Mutational analysis of a minibinder against an Actinomycetota DsbA family protein

The target is a DsbA family protein from Actinomycetota.

Target sequence: MPADELTSAQIRPVGADDHVRGDHGQVVVMYADLACPRCAVEALRLRDAGARVAFRHFALKTKHPRSVALACAAEAAGRQGAFWAFHDAIYEDQGHLDDPHLWERCGRLGLDLERFEADRRGEDVLERVRRDTREGMRAGVTGTPAVKRPSVD

Starting binder sequence: MTERERFLAYLKAREQGLRNRGIAEKQVRAILRLARRAFEADPQSEQVEGMYRWVEEAIRAARQ

In silico complex, binder last:
């Protein structure tokens, strides 16, 4: 086997704090950018297959100016139980990522918009987004989407 | 047209679009309140500029 296939850094095991959905197969971890069209294709393909997926942020503002803002918005939606619905709504329409369109998505999902606006600006959401991105880089992620298998316990 | 007049005309057009997409009235009011708050905090903000660009594009498409 080529050495670079064997040198992938170990990723943090999937835990209760991760955003997980699906029930088919062994869990995979997807490092992804909500502003990335290739991530949209892969994420929706995995959803449609019923794959068991943990989502982790890989948000670099140098790639897309909205990446960190979208990641924080998704965490805010997640605090209201709508992480995956918001995630899918973003990936299903990659042409409308500005704040007025995020508010529309929140409206369709029945979210508390005042809470969404407050939570997406919180330092705790930003720290989670930055932590996920740092961990992805340490694990050898250089571009998105990146789908990884965690170590078997 | 003053900046405030432009913003209020824009909000009125946007309100109808939100209702046409089936967003509940309570959520429509919350969205418009957020838009108004962003304008009042800084009419030159990126959020407000994005609102104008988006609706200007929709208006332009409707004239085609």
């Amino acid at each position: 086997m080529p050495a670079d296939e064997l040198t992938s850094a170990q990723i943090r095991p999937v835990g209760a704090d991760d955003h997980v959905r699906g029930d088919h197969g062994q869990v995979v971890v997807m490092y992804a950018d909500l502003a990335c069209p290739r991530c949209a294709v892969e994420a929706l393909r995995l959803r449609d297959a019923g794959a068991r997926v943990a989502f982790r942020h890989f948000a670099l503002k140098t790639k897309h100016p909205r990446s960190v803002a979208l990641a924080c918005a998704a965490e805010a939606a997640g605090r209201q139980g709508a992480f995956w619905a918001f995630h899918d709504a973003i990936y299903e329409d990659q042409g409308h990522l500005d704040d007025p369109h995020l508010w529309e998505r929140c409206g369709r999902l029945g979210l508390d918009l005042e809470r969404f606006e407050a939570d997406r600006r919180g330092e705790d959401v930003l720290e989670r987004v930055r932590r996920d991105t740092r961990e992805g880089m340490r694990a050898g992620v250089t571009g998105t989407p990146a789908v990884k298998r965690p170590s078997v316990d | 047209m003053t900046e405030r007049e432009r913003f209020l005309a824009y909000l009125k057009a946007r309100e109808q679009g939100l209702r046409n997409r089936g967003i509940a009235e309570k959520q429509v009011r919350a969205i418009l309140r957020l838009a108004r708050r962003a304008f009042e905090a800084d009419p030159q903000s990126e959020q407000v500029e994005g609102m104008y660009r988006w609706v200007e594009e929709a208006i332009r498409a409707a004239r085609q």

All structures and changes in binding described here come from computation, and none has been measured.

1. The first variant combines R33F and R37Y in helix 2 of the binder, where both arginines form salt bridges with target Glu114. With these mutations, the binder is predicted to bind the target far less avidly. No reliable bound arrangement emerges. Neither aromatic side chain carries a charge, so the probable cause is the loss of both partners for the Glu114 carboxylate. The starting design remains the baseline.

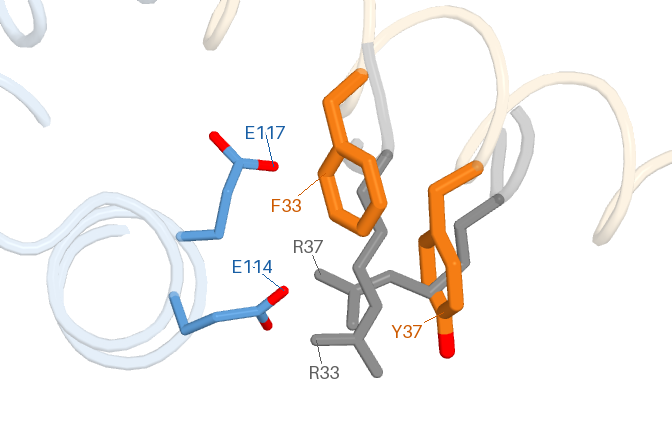
R33F and R37Y, overlaid on the baseline pose near target Glu114 and Glu117, with old side chains in gray, new ones in orange and target residues in blue. Dashes in these pictures mark polar contacts in a single prediction; the description keeps to bonds found in a majority of the models.

2. I23N alters the loop between binder helices 1 and 2, where Ile23 rests against target Glu104, Gly107 and Arg108. There is reason to expect that this mutation makes binding much weaker. The model cannot place the variant with confidence. A glycine in a helix leaves backbone exposed, and together with the aliphatic stems of its neighbors it offers a surface that probably suits a hydrophobic side chain better than a polar amide. The baseline is retained.

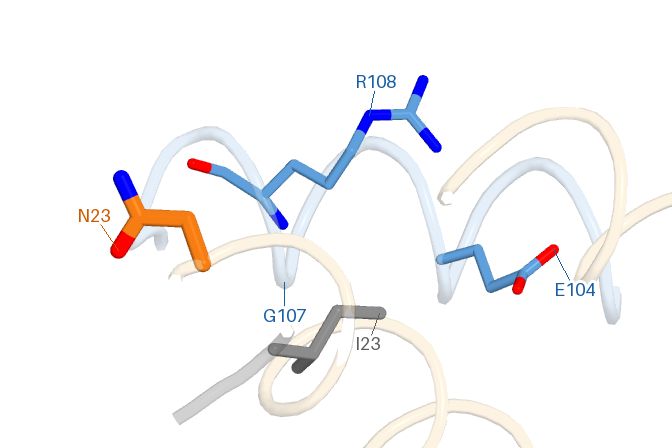
I23N, overlaid on the baseline pose beside target Glu104, Gly107 and Arg108.

3. This variant pairs L18N in binder helix 1 with Q47N in helix 3. Leu18 contacts target Glu104, while Gln47 hydrogen-bonds to target Asp99 and lies against both it and Trp103. The predicted outcome is a greatly destabilized complex. No dependable pose is available to inspect. Asparagine may be too short to reach Asp99 and too polar to replace leucine, and it is a poor helix former at either site. Neither mutation is kept.

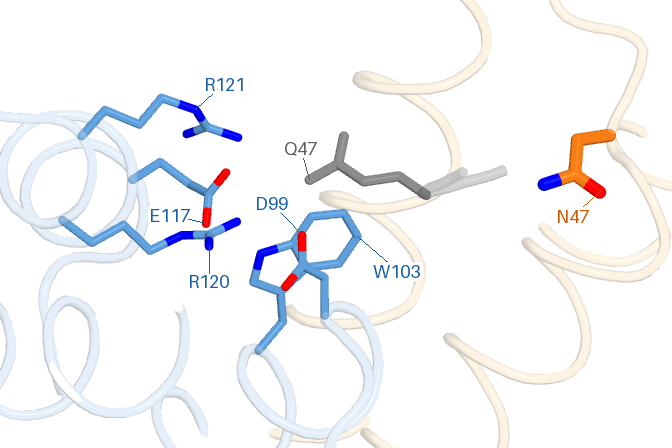
Q47N, overlaid on the baseline pose with target Asp99, Trp103, Glu117, Arg120 and Arg121.

4. I23L changes the binder loop isoleucine that touches target Glu104, Gly107 and Arg108. The variant is predicted to bind the target better. Leu23 covers the same residues, but its surroundings shift. Binder Arg21 gains a backbone hydrogen bond to target Arg108, binder Trp54 reaches target Pro100, and binder Glu57 hydrogen-bonds to target His101. Binder Leu18 and Met51 lose touch with target Glu104 and Trp103, respectively. Leucine preserves the hydrophobic bulk while moving the branch away from the backbone, which may let the loop settle more favorably. This variant becomes the baseline.

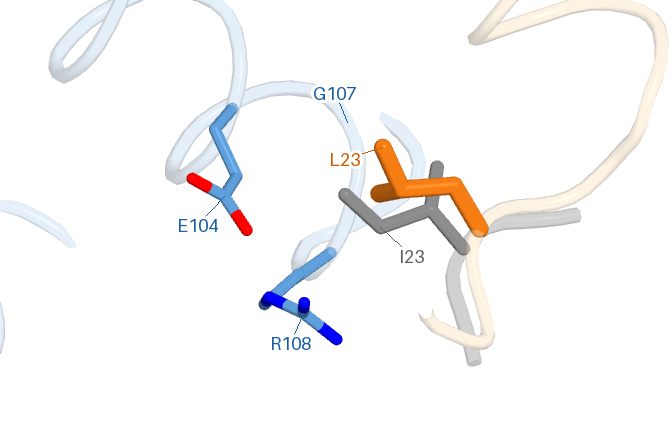
I23L beside target Glu104, Gly107 and Arg108.

5. G22Y replaces the adjacent glycine in the binder loop, which only grazes target Arg108. From what the model says, the mutation likely diminishes binding severely. The complex is too uncertain to assign contacts, and the slight original contact does not explain the loss. Glycine can adopt backbone angles that are costly for other residues, so it may be needed to shape the turn that presents Leu23. The baseline keeps Gly22.

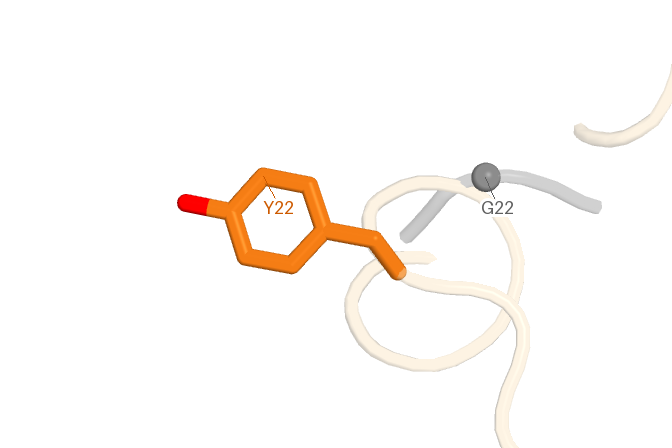
G22Y, overlaid on the baseline pose, with no target residue near enough to be drawn.

6. I31E falls in binder helix 2, where Ile31 sits against target Trp103 and Leu113. The variant's modelled engagement with the target fades sharply. No credible binding mode is found. Glutamate would put a negative charge on a hydrophobic patch, at a probable cost in both desolvation and nonpolar contact, and the nearby acidic residues offer no compensation. The mutation is discarded.

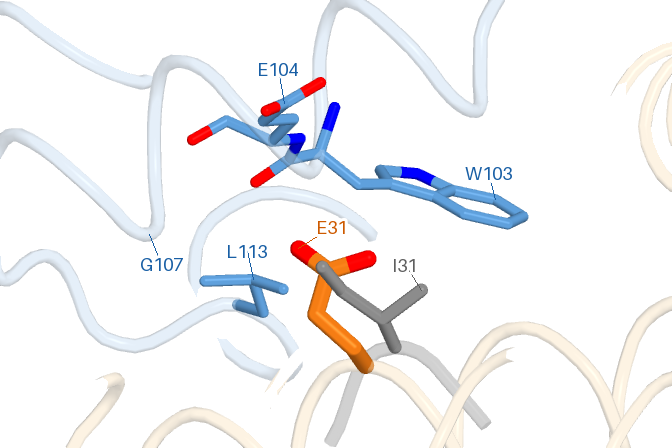
I31E, overlaid on the baseline pose among target Trp103, Glu104, Gly107 and Leu113.

7. R33K and L34R change consecutive residues of binder helix 2. Arg33 pairs with target Glu114, and Leu34 contacts target Trp103, Leu113 and Glu117. With both mutations, the binder is predicted to hold the target much less tightly. Lys33 finds no lasting partner, while Arg34 keeps the leucine's neighbors and forms its own salt bridge to Glu114. Binder Leu18 and Met51 regain their lost contacts, but binder Ala30 and Ile31 leave target Leu113, and binder Gln27 loses its hydrogen bond to the backbone of target Leu111. The new salt bridge apparently cannot offset the poorer seating of helix 2. The baseline stands.

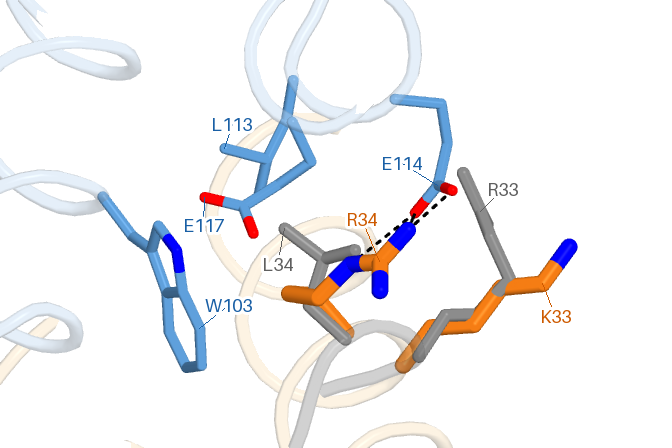
R33K and L34R with target Trp103, Leu113, Glu114 and Glu117.

8. Q27S and Q47K replace glutamines in binder helices 2 and 3. Gln27 touches target Gly107 and hydrogen-bonds to the Leu111 backbone, while Gln47 bonds to target Asp99 and contacts Trp103. Binding is expected to be far weaker. Ser27 retains only the Gly107 contact. Lys47 still touches Asp99 and forms a salt bridge with target Glu117, but it gives up the hydrogen bond and the Trp103 contact and approaches target Arg120 and Arg121. Repulsion from these arginines and the lost interactions plausibly outweigh the gains, which include a hydrogen bond from binder Arg14 to the target Pro100 backbone. Neither mutation is carried forward.

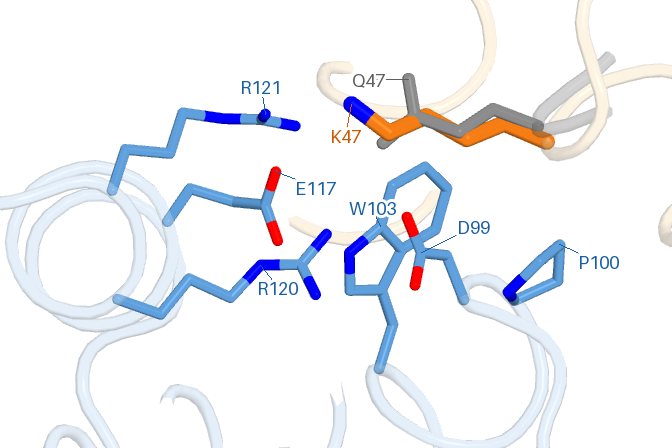
Q47K among target Asp99, Pro100, Trp103, Glu117, Arg120 and Arg121.

9. Q27I is combined with W54H. Binder Gln27 contacts target Gly107 and the Leu111 backbone, and Trp54, in binder helix 3, covers target Pro100, His101 and Glu104 while hydrogen-bonding to the last. The computed outcome is a strongly destabilized complex. Its geometry is too uncertain to interpret. Isoleucine may fit poorly against the target backbone, and histidine offers less nonpolar surface than tryptophan, but the two effects cannot be separated. The baseline is unchanged.

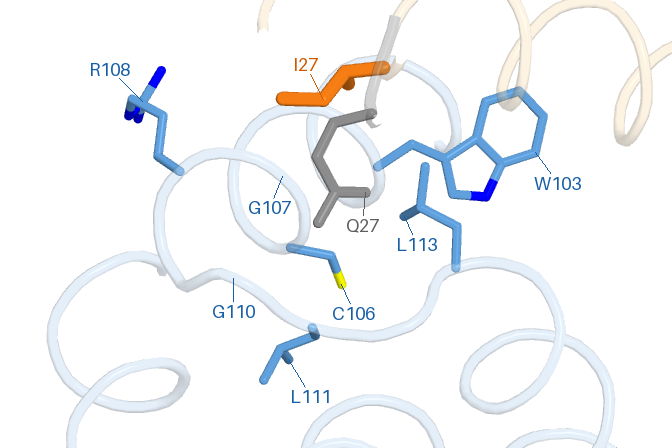
Q27I with target Trp103, Gly107, Gly110, Leu111 and Leu113.

10. This variant carries A24E and W54L. Ala24, in the binder loop, has no persistent contact with the target, whereas Trp54 spans target Pro100, His101 and Glu104 and hydrogen-bonds to Glu104. The variant is predicted to bind better. Glu24 also stays clear of the target, and Leu54 keeps the tryptophan's neighbors without the hydrogen bond. Binder Met51 returns to target Trp103, and binder Glu57 gains a hydrogen bond to target His96. A smaller hydrophobic residue may let helix 3 adjust, or Glu24 may stabilize the start of helix 2, so neither can be credited alone. Both enter the baseline.

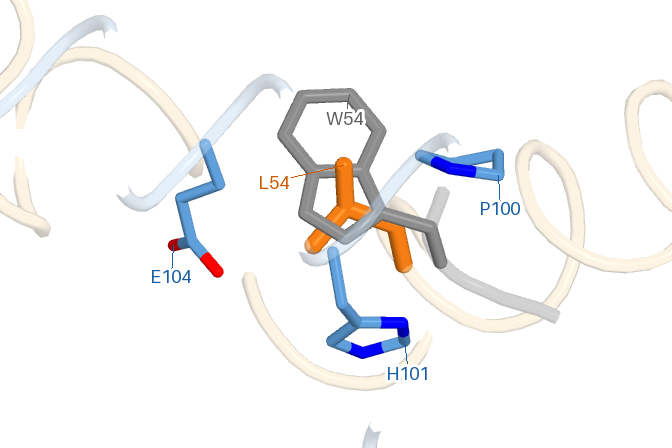
W54L against target Pro100, His101 and Glu104.

11. L34V is paired with the reversion L54W. Binder Leu34 lies against target Trp103, Leu113 and Glu117, and binder Leu54 against target Pro100, His101 and Glu104. According to the model, the pair likely diminishes binding. Val34 keeps the same neighbors and adds target Glu114, while Trp54 contacts Pro100 and His101 and restores the hydrogen bond to Glu104. These contacts do not account for the decline. Valine is shorter than leucine and less suited to a helix, which may matter, although its effect is not isolated. The baseline is retained.

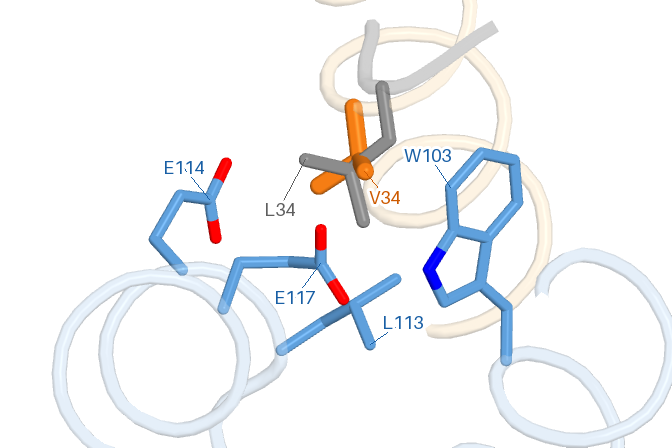
L34V with target Trp103, Leu113, Glu114 and Glu117.

12. L23W is combined with R37Y. Binder Leu23 sits over target Glu104, Gly107 and Arg108, and binder Arg37 forms a salt bridge with target Glu114. Engagement with the target is expected to drop steeply. The variant has no well-defined predicted position on the target. An indole may be too bulky for the loop site, and tyrosine removes a charge pair, as it does in variant 1. Either could be responsible, and neither is kept.

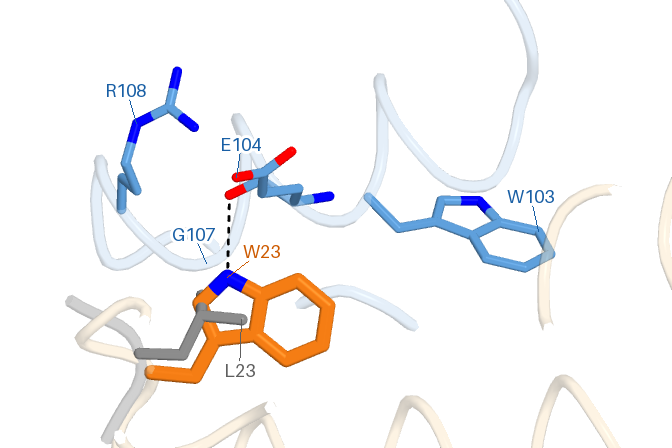
L23W beside target Trp103, Glu104, Gly107 and Arg108.

13. I31L and E57M lie in binder helices 2 and 3. Ile31 contacts target Trp103 and Leu113, and Glu57 hydrogen-bonds to target His96 and His101. With these mutations, the binder is predicted to bind far less avidly. Leu31 touches only Trp103, and Met57 leans on His101 without either hydrogen bond. Binder Met51 leaves Trp103, although binder Arg53 gains a salt bridge to target Asp98 and binder Gln27 bonds to the target Gly107 backbone. Leucine's different branching may fit the hydrophobic patch less well, and the lost histidine bonds may add to the cost. The baseline stays as it is.

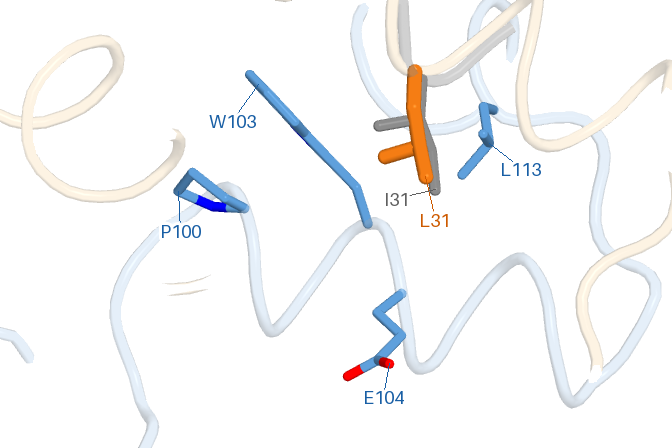
I31L among target Pro100, Trp103, Glu104 and Leu113.

14. R14F accompanies L54W. Arg14, in binder helix 1, has no consistent target contact in the baseline, and binder Leu54 touches target Pro100, His101 and Glu104. There is reason to expect stronger binding. Phe14 just brushes Pro100, while Trp54 covers all of the leucine's neighbors and hydrogen-bonds to Glu104. Binder Leu18, Gln27 and Glu57 gain contact with target Glu104, Gly110 and His96, respectively. Binder Arg21 no longer has its charge close to target Arg108, and binder Met51 withdraws from Pro100 and Trp103. Since L54W also appears in variant 11, its value cannot be judged apart from its partner. Phe14 may help indirectly by supporting Trp54 or the binder's helix packing. Both mutations join the baseline.

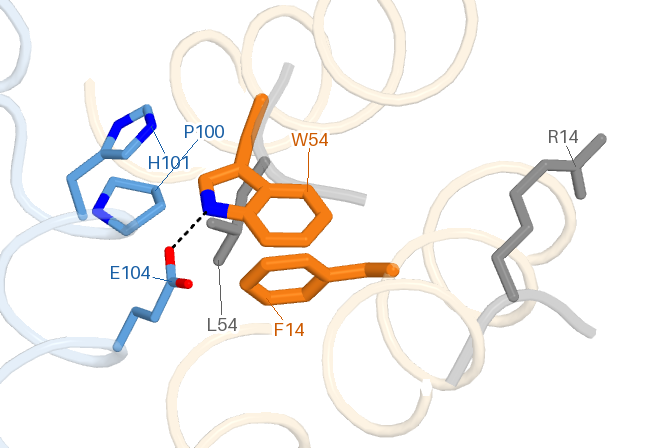
R14F and L54W near target Pro100, His101 and Glu104.

15. Q27P is paired with E57M. Binder Gln27 touches target Gly107 and Gly110 and bonds to the Leu111 backbone, while binder Glu57 contacts and hydrogen-bonds to target His96. The predicted outcome is a complex of essentially unchanged stability. Pro27 touches only Gly107, and Met57 rests against His96, so both hydrogen bonds disappear. Binder Phe14 makes fuller contact with target Pro100, and binder Gln47 gains a hydrogen bond to target Glu117. These gains may compensate, and proline is often tolerated near the start of a helix. The result also points toward I31L as the costlier mutation in variant 13, although the baselines differ. Neither mutation is adopted.

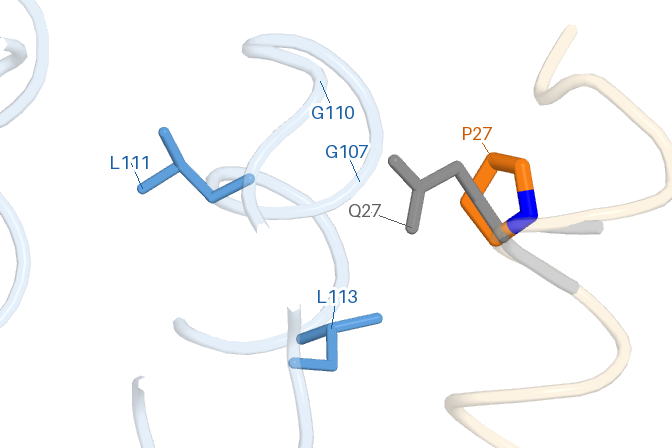
Q27P with target Gly107, Gly110, Leu111 and Leu113.

16. L23I and I31V exchange aliphatic residues. Binder Leu23 contacts target Glu104, Gly107 and Arg108, and binder Ile31 contacts target Trp103 and Leu113. The variant is expected to bind about as well as the baseline. Ile23 loses Glu104, and the backbone hydrogen bond between binder Arg21 and target Arg108 disappears. Val31 keeps both neighbors, perhaps because it shares isoleucine's beta branching. The advantage of Leu23 in variant 4 may depend on context or be offset here by Val31. The baseline is retained.

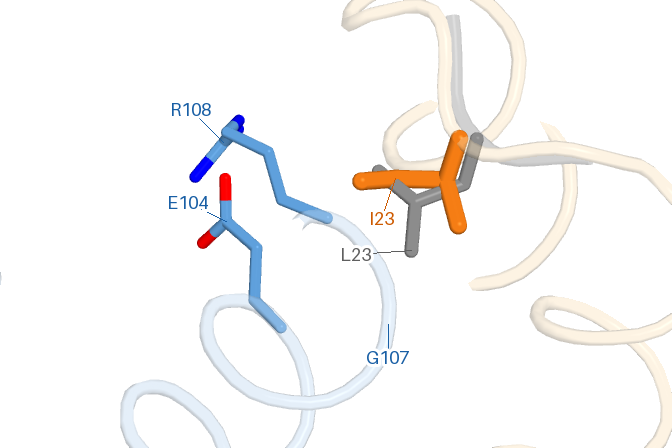
L23I beside target Glu104, Gly107 and Arg108.

The best design overall is variant 14, which is predicted to bind far better than the starting design and has a confidently modelled interface. It carries R14F, I23L and A24E, with the original Trp54 restored.

Final binder sequence: MTERERFLAYLKAFEQGLRNRGLEEKQVRAILRLARRAFEADPQSEQVEGMYRWVEEAIRAARQ

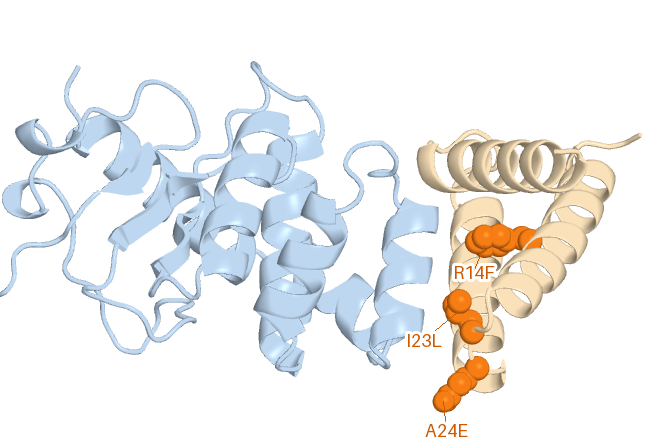
The final complex, with the target in pale blue, the binder in pale orange and side chains that differ from the start as orange spheres.

The predictions favor a binder that covers target Trp103 and Leu113 with aliphatic side chains: a beta-branched isoleucine or valine at binder position 31 and leucine at 34, flanked by Ala30. Over target Gly107 and Arg108 they favor a medium hydrophobic residue at binder position 23, preferably leucine, preceded by Gly22. Against target Pro100 and His101, binder position 54 accepts tryptophan or leucine, with tryptophan accompanied by Phe14 in the best design.

Around this core, the favored arrangement pairs binder Arg33 and Arg37 with target Glu114, binder Arg21 with target Glu104, and a neutral binder Gln47 with target Asp99 and Trp103. The hydrogen bonds from binder Gln27 and Glu57 appear replaceable in at least one combination.

The predictions argue against negative charge at binder position 31, a small polar residue at 23 and tyrosine in place of Gly22. With less certainty, because the mutations come in pairs, they also disfavor replacing the arginines that face Glu114, placing tryptophan at 23, leucine at 31 or arginine or valine at 34, and putting a positive charge at 47 beside target Arg120 and Arg121.